# Fitting a nanobody to a Branchiostoma hepatic lectin-like protein

The nanobody covers a largely hydrophobic surface of its target, the hepatic lectin-like protein of Branchiostoma. The site spans a helix face, short strands and neighbouring loops, with phenylalanines and a proline set among polar groups.

Target sequence: MTIIFAECTPFQGKCYSVSETPGSYDQAKQECNDRGGILAVIKDQMTQDFLLQLLSVDNKDAWIGLADEQDTGQWQWSDGTTLDSNAYTSWANDEPNGNGNCIHLWPPVGFHWDDMGCSSTTYHICQFTF

Starting nanobody: QVQLQESGGGLVQAGGSLRLSCAASRSVSPNSIENWYRQPPGMQRELVATILELDRPLYADSVKGRFTISRDRARNTVYLQMNSLKPEDTGVYYCNAMELPLGIRILAEYWGQGTQVTVSS

Structure prediction before any mutation:
Amino acid sequence: MTIIFAECTPFQGKCYSVSETPGSYDQAKQECNDRGGILAVIKDQMTQDFLLQLLSVDNKDAWIGLADEQDTGQWQWSDGTTLDSNAYTSWANDEPNGNGNCIHLWPPVGFHWDDMGCSSTTYHICQFTF
Amino acid sequence: QVQLQESGGGLVQAGGSLRLSCAASRSVSPNSIENWYRQPPGMQRELVATILELDRPLYADSVKGRFTISRDRARNTVYLQMNSLKPEDTGVYYCNAMELPLGIRILAEYWGQGTQVTVSS
Repeated sequence: MTIIFAECTPFQGKCYSVSETPGSYDQAKQECNDRGGILAVIKDQMTQDFLLQLLSVDNKDAWIGLADEQDTGQWQWSDGTTLDSNAYTSWANDEPNGNGNCIHLWPPVGFHWDDMGCSSTTYHICQFTF
Repeated sequence: QVQLQESGGGLVQAGGSLRLSCAASRSVSPNSIENWYRQPPGMQRELVATILELDRPLYADSVKGRFTISRDRARNTVYLQMNSLKPEDTGVYYCNAMELPLGIRILAEYWGQGTQVTVSS
């Protein structure tokens, strides 16, 4: 059996993969962690546009590593940093609208950020630093 | 390993154009991405343009509509055509490539030495 790393795409010193199967936010987070990565972190426009290109191949709806899992009113990235008031964002129009505590890139609105219930199922993006 | 060599920088008046070239010593792998960064004086290096598989480009908002990234696969060369240059485009421009070599769990990243672009008002 050969282990192949060709299943991720390098960008800005990291490598990204889109999942083959959908799952809940917790399942997605665990899958990335089990592979030695985290759910994708998006801190600039170039990263957002790159991930859009990855998802557009199969038009996949996907979890990213932004959530308020403990319902504190504060969004936190999977790398432990907080989404503060001057940070880059890519919210869809009228988002976040309070529908959920987990964030996905949503194809109907051009893969902009939308809040969704964390038990919903969709694909996900992992990022890796080797 | 891959060596990257930039050329084409220089001094130009605002509104002018320059074409940067980045020649690679070999082609990078199919899952690789090739990039142009710039470092303005006294600032951090920033990503300017990316060329993906199938020659799909991405641009920083600050350069959209003015810069064009392209690739000549036969010559292992990536270009950055910079039109309508502004003083704020001044900086050292670096080309960069990343690949995941077969059978190795290491992300290889390559940088050129940089080429100076100076845009006078």

Numbering runs sequentially along each chain, without an antibody scheme. Target residues are marked as such; all others belong to the nanobody, whose binding loops are CDR1, CDR2 and CDR3.

At the start, CDR2 and nearby framework residues cover the target's helical Gln45, Met46, Asp49, Phe50 and Gln53. Ile33, Leu47, Thr50 and Met98 surround target Phe11, while CDR3 reaches across target Pro10 towards the target's loop residues Phe5 and Phe130.

Every structure and outcome here comes from computational prediction, and binding has not been measured. Each design changes the parent, meaning the best sequence so far.

## 1. Ile106→Val

What does trimming one carbon from this CDR3 side chain do?

Prediction: The modelled interaction gets stronger, and this design becomes the parent. Ile106 has no lasting contact, whereas valine grazes target Phe130. The smaller residue may let the loop settle better, but so light a touch hardly explains the gain.

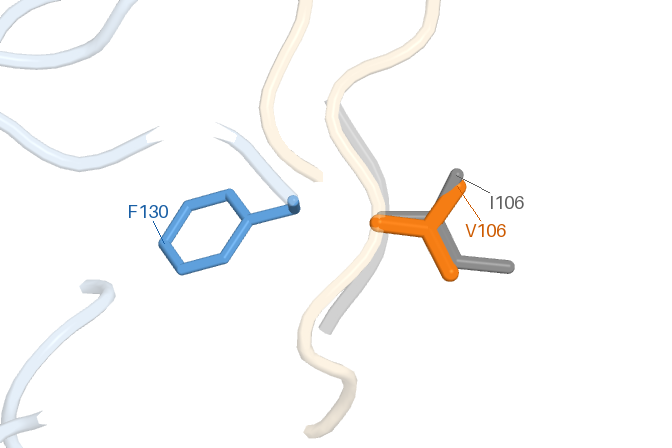
Ile106→Val near target Phe130, with the old side chain gray, the new one orange and target residues blue. The close-ups each come from a single predicted structure, whose polar contacts are dashed; a bond that most other predictions lack is treated as absent in the text.

## 2. Arg56→Tyr/Leu100→Met/Glu109→Leu

What happens when two charges go and a CDR3 leucine becomes methionine?

Prediction: The modelled interaction gets far weaker, so the parent stays. In the parent, Arg56 hydrogen-bonds to target Gln53, Leu100 rests on target Phe130 and Glu109 brushes target Gly13. The new design cannot be placed reliably, and no single change can be blamed.

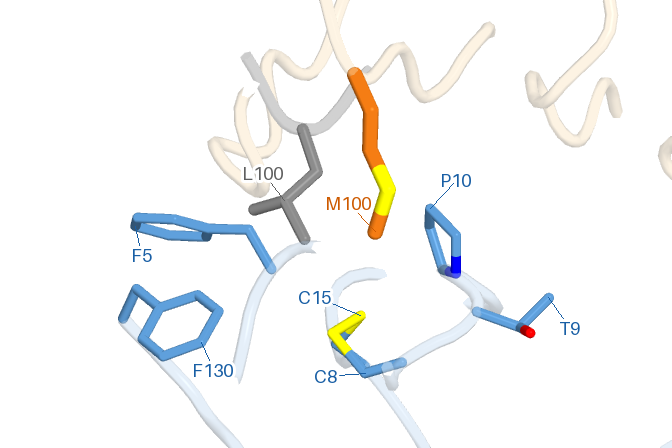
Leu100→Met overlaid on the parent's pose, near target Pro10, Cys15 and Phe130.

## 3. Leu58→Gln/Leu100→Ile/Gly103→Asp

How do two polar residues and a differently branched side chain fare?

Prediction: They leave a much weaker modelled interaction and an uncertain placement. Leu58 in CDR2 lies along target Asp49, Phe50 and Gln53, where glutamine may cover the aromatic ring less well. In CDR3, isoleucine could disturb the contact with target Phe130, and aspartate adds charge where glycine has no steady partner.

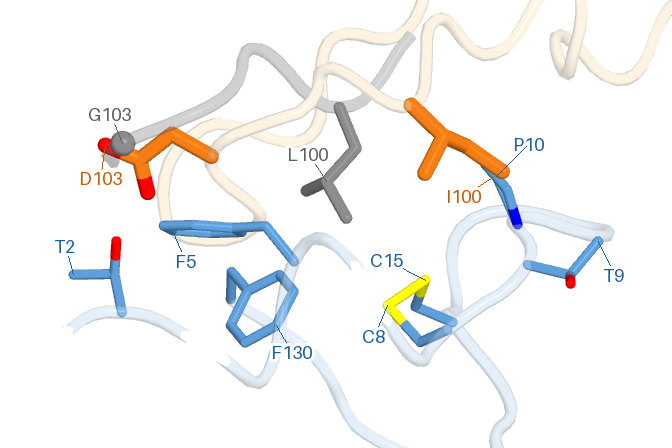
Leu100→Ile/Gly103→Asp overlaid on the parent's pose, near target Phe5, Pro10 and Phe130.

## 4. Leu107→Val

Does it matter if this CDR3 residue shortens but stays hydrophobic?

Prediction: Yes, the modelled interaction weakens sharply, and no dependable arrangement emerges. Leu107 sits against target Pro10 and Gly13. Valine is shorter and branches closer to the backbone, which suggests that reach and shape matter here as well as hydrophobicity.

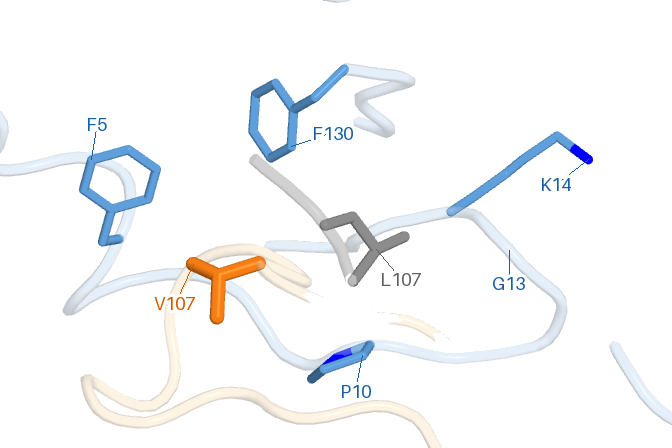
Leu107→Val overlaid on the parent's pose, near target Pro10, Gly13 and Lys14.

## 5. Asn35→Pro/Leu102→Ser/Ile104→Ala

What follows from a proline in CDR1 and two smaller residues in CDR3?

Prediction: The modelled interaction becomes far weaker, with no trustworthy placement. Direct contacts explain little: Asn35 and Leu102 have no steady ones, and Ile104 only skims target Phe5. Proline removes a backbone hydrogen-bond donor and may distort the nanobody, though its effect is not isolated.

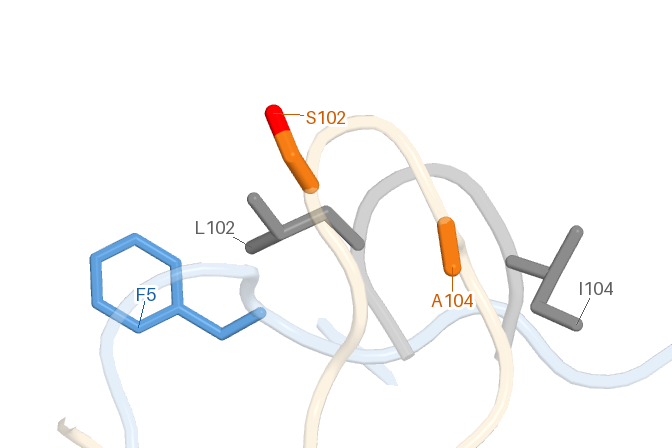
Leu102→Ser/Ile104→Ala with target Phe5.

## 6. Leu52→Val

What does a shorter hydrophobic residue do in CDR2?

Prediction: It makes the modelled interaction much weaker. Leu52 nestles against target Phe50 and Gln53, while the valine design finds no convincing position. Valine probably falls short of this part of the helix.

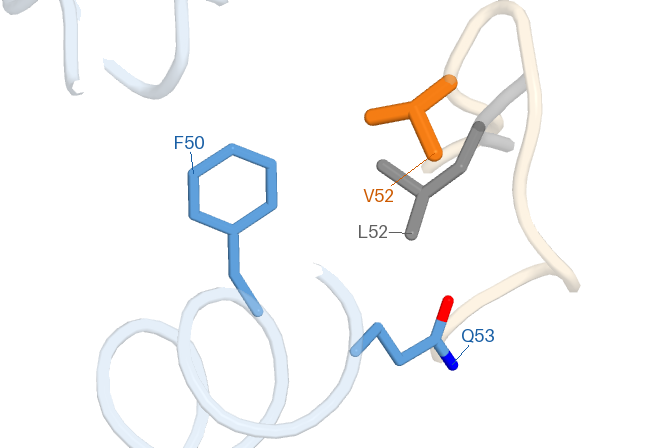
Leu52→Val beside target Phe50 and Gln53.

## 7. Gly103→Ala/Arg105→Leu/Val106→Thr

How does CDR3 respond to gaining a methyl, losing a charge and gaining a hydroxyl?

Prediction: The modelled interaction gets weaker. Arg105 leans on target Phe5 and Phe130, but leucine keeps only the former. Thr106 grazes target Phe130 as valine does, and position 103 still lacks a steady contact. Reduced aromatic coverage or an altered loop shape could be responsible.

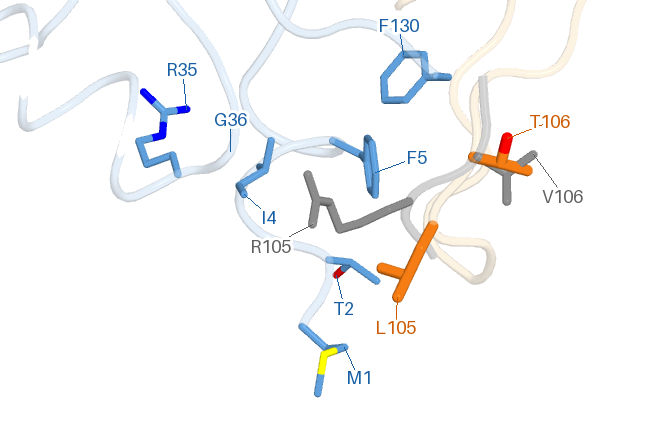
Arg105→Leu/Val106→Thr near target Phe5 and Phe130.

## 8. Gly103→Leu

What if this CDR3 glycine alone gains a bulky side chain?

Prediction: A far weaker modelled interaction results. Neither residue holds a contact, yet others suffer: Asp61 loses its backbone hydrogen bond to target Gln45, Met98 leaves target Phe11, and Leu100 leaves target Phe130. Glycine may permit a loop shape that other residues resist, consistent with the designs containing aspartate or alanine here.

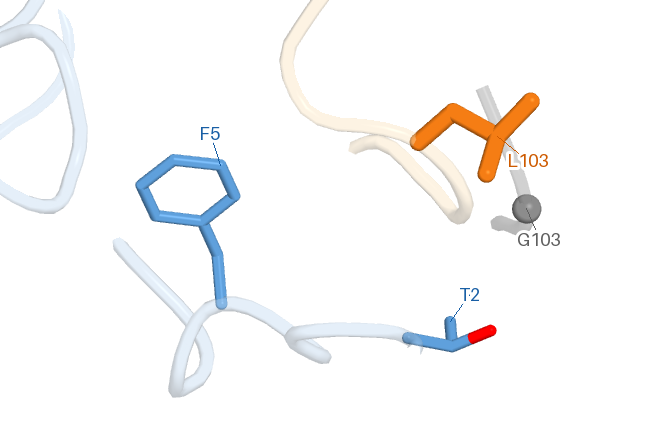
Gly103→Leu with target Thr2 and Phe5.

## 9. Ile33→Thr/Arg56→Val/Arg105→Leu

What comes of adding a hydroxyl to CDR1 while replacing two arginines?

Prediction: The modelled interaction strengthens, making this the new parent. Ile33 has no steady contact in the outgoing parent, but Thr33 touches target Pro10 and hydrogen-bonds to its backbone. Asn31 also gains a hydrogen bond to the backbone of target Cys8.

Val56 rests against target Gln53 in place of arginine's hydrogen bond, and position 105 trades packing against target Phe5 and Phe130 for light touches on target Ile3 and Phe130. The CDR1 bonds plausibly outweigh these losses, although the changes are not separated.

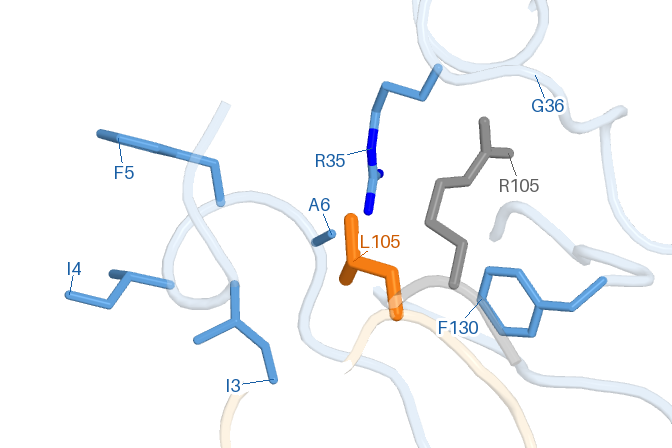
Arg105→Leu near target Ile3, Phe5 and Phe130.

## 10. Ser32→Asp/Leu52→Phe/Leu105→Ala/Leu107→Ser

How do an acid in CDR1, a ring in CDR2 and smaller CDR3 residues combine?

Prediction: The modelled interaction is much weaker, and its geometry is uncertain. Ser32 and Leu105 make only light contacts, but Leu107 now spans target Pro10, Gly13, Lys14 and Phe130, a surface serine is unlikely to cover. Phenylalanine may also crowd Leu52's place beside target Phe50 and Gln53.

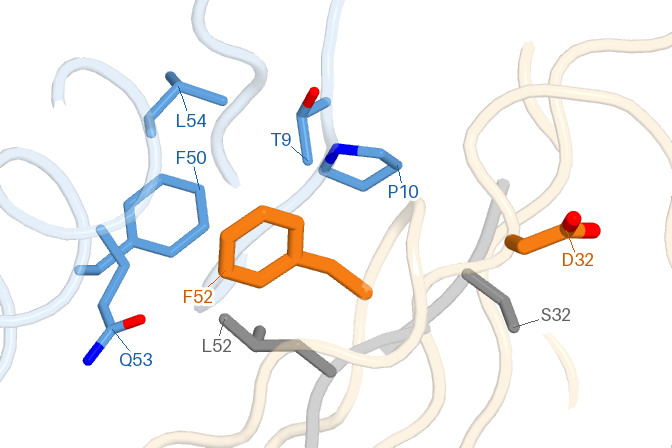
Ser32→Asp/Leu52→Phe with target Pro10, Phe50 and Gln53.

## 11. Asn31→Tyr/Thr50→Trp/Leu105→Ala/Leu107→Gln

What about adding two large aromatics while replacing two CDR3 leucines?

Prediction: This greatly weakens the modelled interaction, leaving no reliable complex. The changes put at risk Asn31's bond to target Cys8, Thr50's fit against target Phe11 and Leu107's packing around target Pro10. Tryptophan may be too large for threonine's space, but that is only one possible cause.

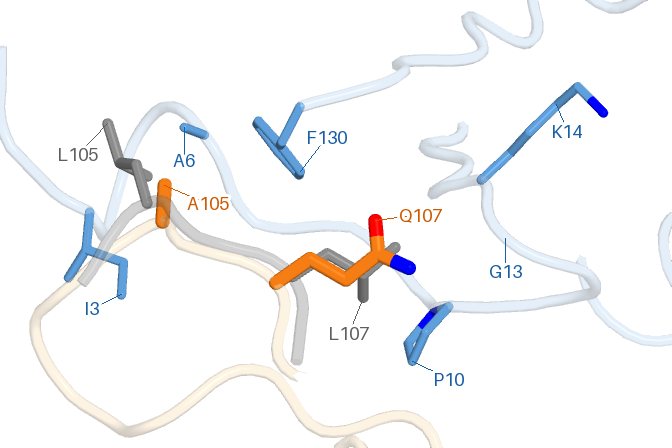
Leu105→Ala/Leu107→Gln overlaid on the parent's pose, near target Ile3, Pro10 and Phe130.

## 12. Leu58→Trp/Leu100→Trp/Leu107→Met

What happens when three leucines become larger or longer hydrophobic residues?

Prediction: The modelled interaction gets far weaker, and the new contacts cannot be assigned. Leu58 meets the target helix, Leu100 meets target Phe130, and Leu107 covers the region around target Pro10. Reshaping all three probably spoils the fit despite the extra hydrophobic surface.

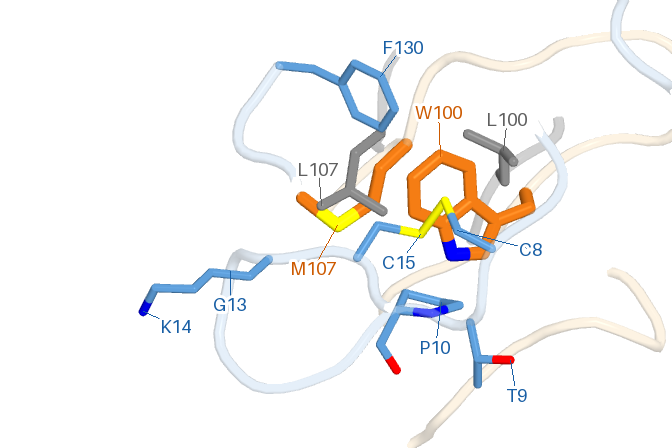
Leu100→Trp/Leu107→Met overlaid on the parent's pose, near target Pro10, Lys14 and Phe130.

## 13. Tyr59→Arg/Pro101→Phe/Leu107→Pro/Glu109→Asp

How does moving a CDR3 proline play out alongside a new arginine and a shorter acid?

Prediction: The modelled interaction comes out much weaker. Tyr59's backbone hydrogen bond to target Gln45 gives way to a faint contact with target Met46, and Asp61 loses its bond to target Gln45 too. Pro107 reaches target Cys15 but abandons target Gly13 and Lys14, while Met98 leaves target Gln12. Phe101 and Asp109 find no steady partners, and Val106's closer contact with target Phe130 does not compensate.

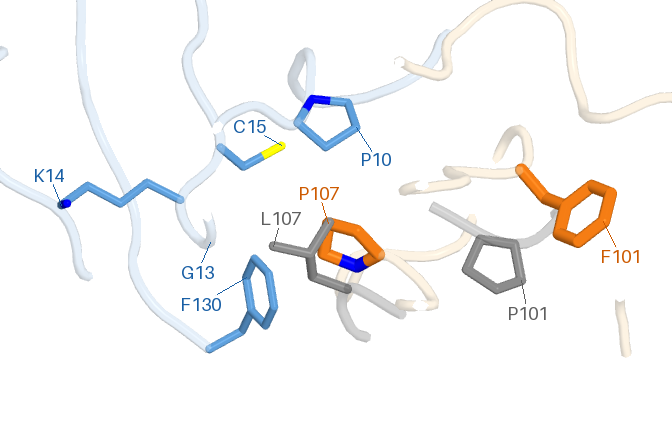
Pro101→Phe/Leu107→Pro with target Pro10, Cys15 and Phe130.

## 14. Glu53→Pro/Met98→Leu/Leu100→Phe/Ile104→Leu

What results from a proline in CDR2 and three hydrophobic swaps in CDR3?

Prediction: The modelled interaction grows stronger, and this design becomes the parent. Where Leu100 meets only target Phe130, Phe100 also covers target Cys8, Pro10 and Cys15, a nonpolar patch that plausibly suits a flat ring. Pro53 meets target Thr9, whereas glutamate has no steady contact.

Leu98 preserves methionine's contacts from target Pro10 through Gly13, position 104 remains unengaged, and Leu107 slips off target Gly13. The gain belongs to the four changes together.

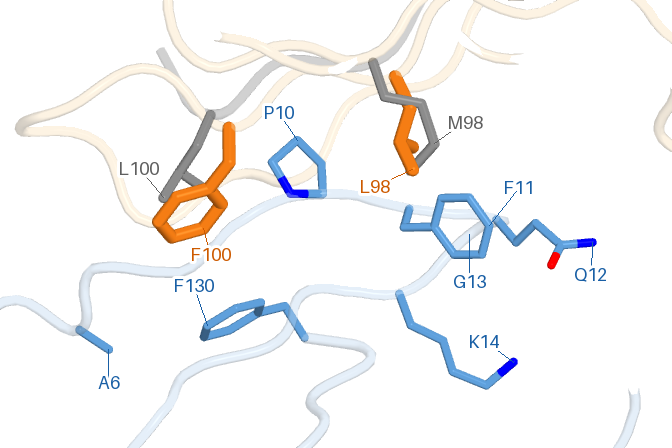
Met98→Leu/Leu100→Phe with target Pro10, Phe11, Gln12 and Phe130.

## 15. Thr50→Asn/Tyr59→Leu/Leu98→Asn/Phe100→Tyr

How do two asparagines, a leucine and an added ring hydroxyl affect this parent?

Prediction: They make the modelled interaction far weaker, with no credible placement. Thr50 and Leu98 both lie against target Phe11, where burying amides without partners could be costly. Tyrosine's hydroxyl may likewise suit Phe100's patch poorly. Tyr59 bonds to target Gln45 through backbone, so its replacement is harder to interpret.

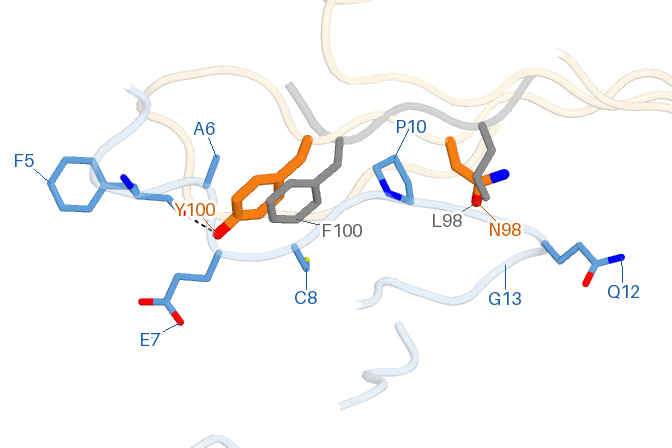
Leu98→Asn/Phe100→Tyr near target Cys8, Pro10 and Gln12.

## 16. Leu98→Ile/Phe100→Asn/Leu105→Pro/Glu109→Phe

What if CDR3 carries its phenylalanine further along, with altered branching and another proline?

Prediction: The modelled interaction weakens. Ile98 keeps only target Pro10, Asn100 loses target Pro10 and Phe130, and Tyr59 and Asp61 lose their bonds to target Gln45. Pro105 settles on target Phe5 and Phe130, Phe109 on target Gly13 and Asn31 on target Glu7, but these gains apparently count for less.

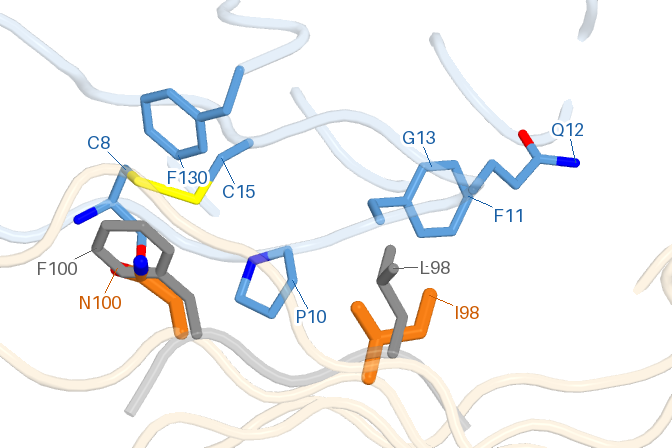
Leu98→Ile/Phe100→Asn with target Cys8, Pro10, Phe11 and Cys15.

## 17. Asn31→Lys

What does a positive charge do at this CDR1 position?

Prediction: The modelled interaction gets weaker, and the parent stays. Lysine exchanges the hydrogen bond to the backbone of target Cys8 for a salt bridge with target Glu7, while Leu107 regains target Gly13. Asparagine's short link may position CDR1 better than a flexible ion pair competing with water.

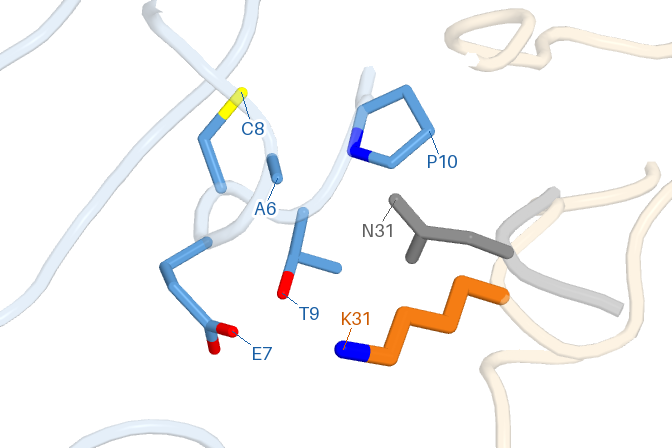
Asn31→Lys beside target Glu7 and Cys8.

## What this target wants from a binder

Design 14 is the best overall, with a modelled interaction far stronger than the starting nanobody's and a confidently predicted interface. It accumulates Ile106→Val, Ile33→Thr/Arg56→Val/Arg105→Leu and Glu53→Pro/Met98→Leu/Leu100→Phe/Ile104→Leu.

Final nanobody: QVQLQESGGGLVQAGGSLRLSCAASRSVSPNSTENWYRQPPGMQRELVATILPLDVPLYADSVKGRFTISRDRARNTVYLQMNSLKPEDTGVYYCNALEFPLGLLVLAEYWGQGTQVTVSS

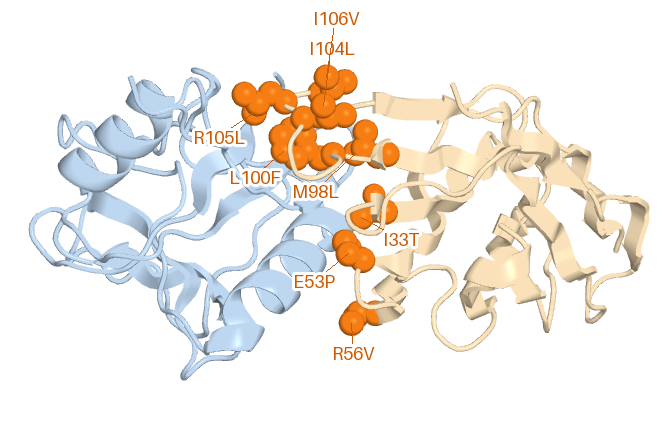
The final complex, with the target pale blue, the nanobody pale orange and side chains that differ from the start as orange spheres.

The predictions favor closely fitted hydrophobic side chains around target Pro10: leucines at 98 and 107, and a phenylalanine at 100 that extends to target Cys8, Cys15 and Phe130. Alongside them, the short polar Asn31 and Thr33 bond to the target backbone, Pro53 meets target Thr9, and Leu47 and compact Thr50 cover target Phe11.

Along the helix, they favor Leu52 and Leu58 against target Phe50, with Val56 on target Gln53. Tyr59 and Asp61 keep backbone hydrogen bonds to target Gln45, and Lys64 forms a salt bridge with target Asp49.

Single changes give the clearest predicted warnings: avoid valine at 52 or 107, leucine in place of Gly103, and lysine at 31. Combined changes argue more tentatively against tryptophan or added polarity at 50, 58 and 100, and against asparagine at 98. Overall, the predictions favor matching side-chain shape to the surface while preserving the residues that may shape the loops, even those with no lasting target contact.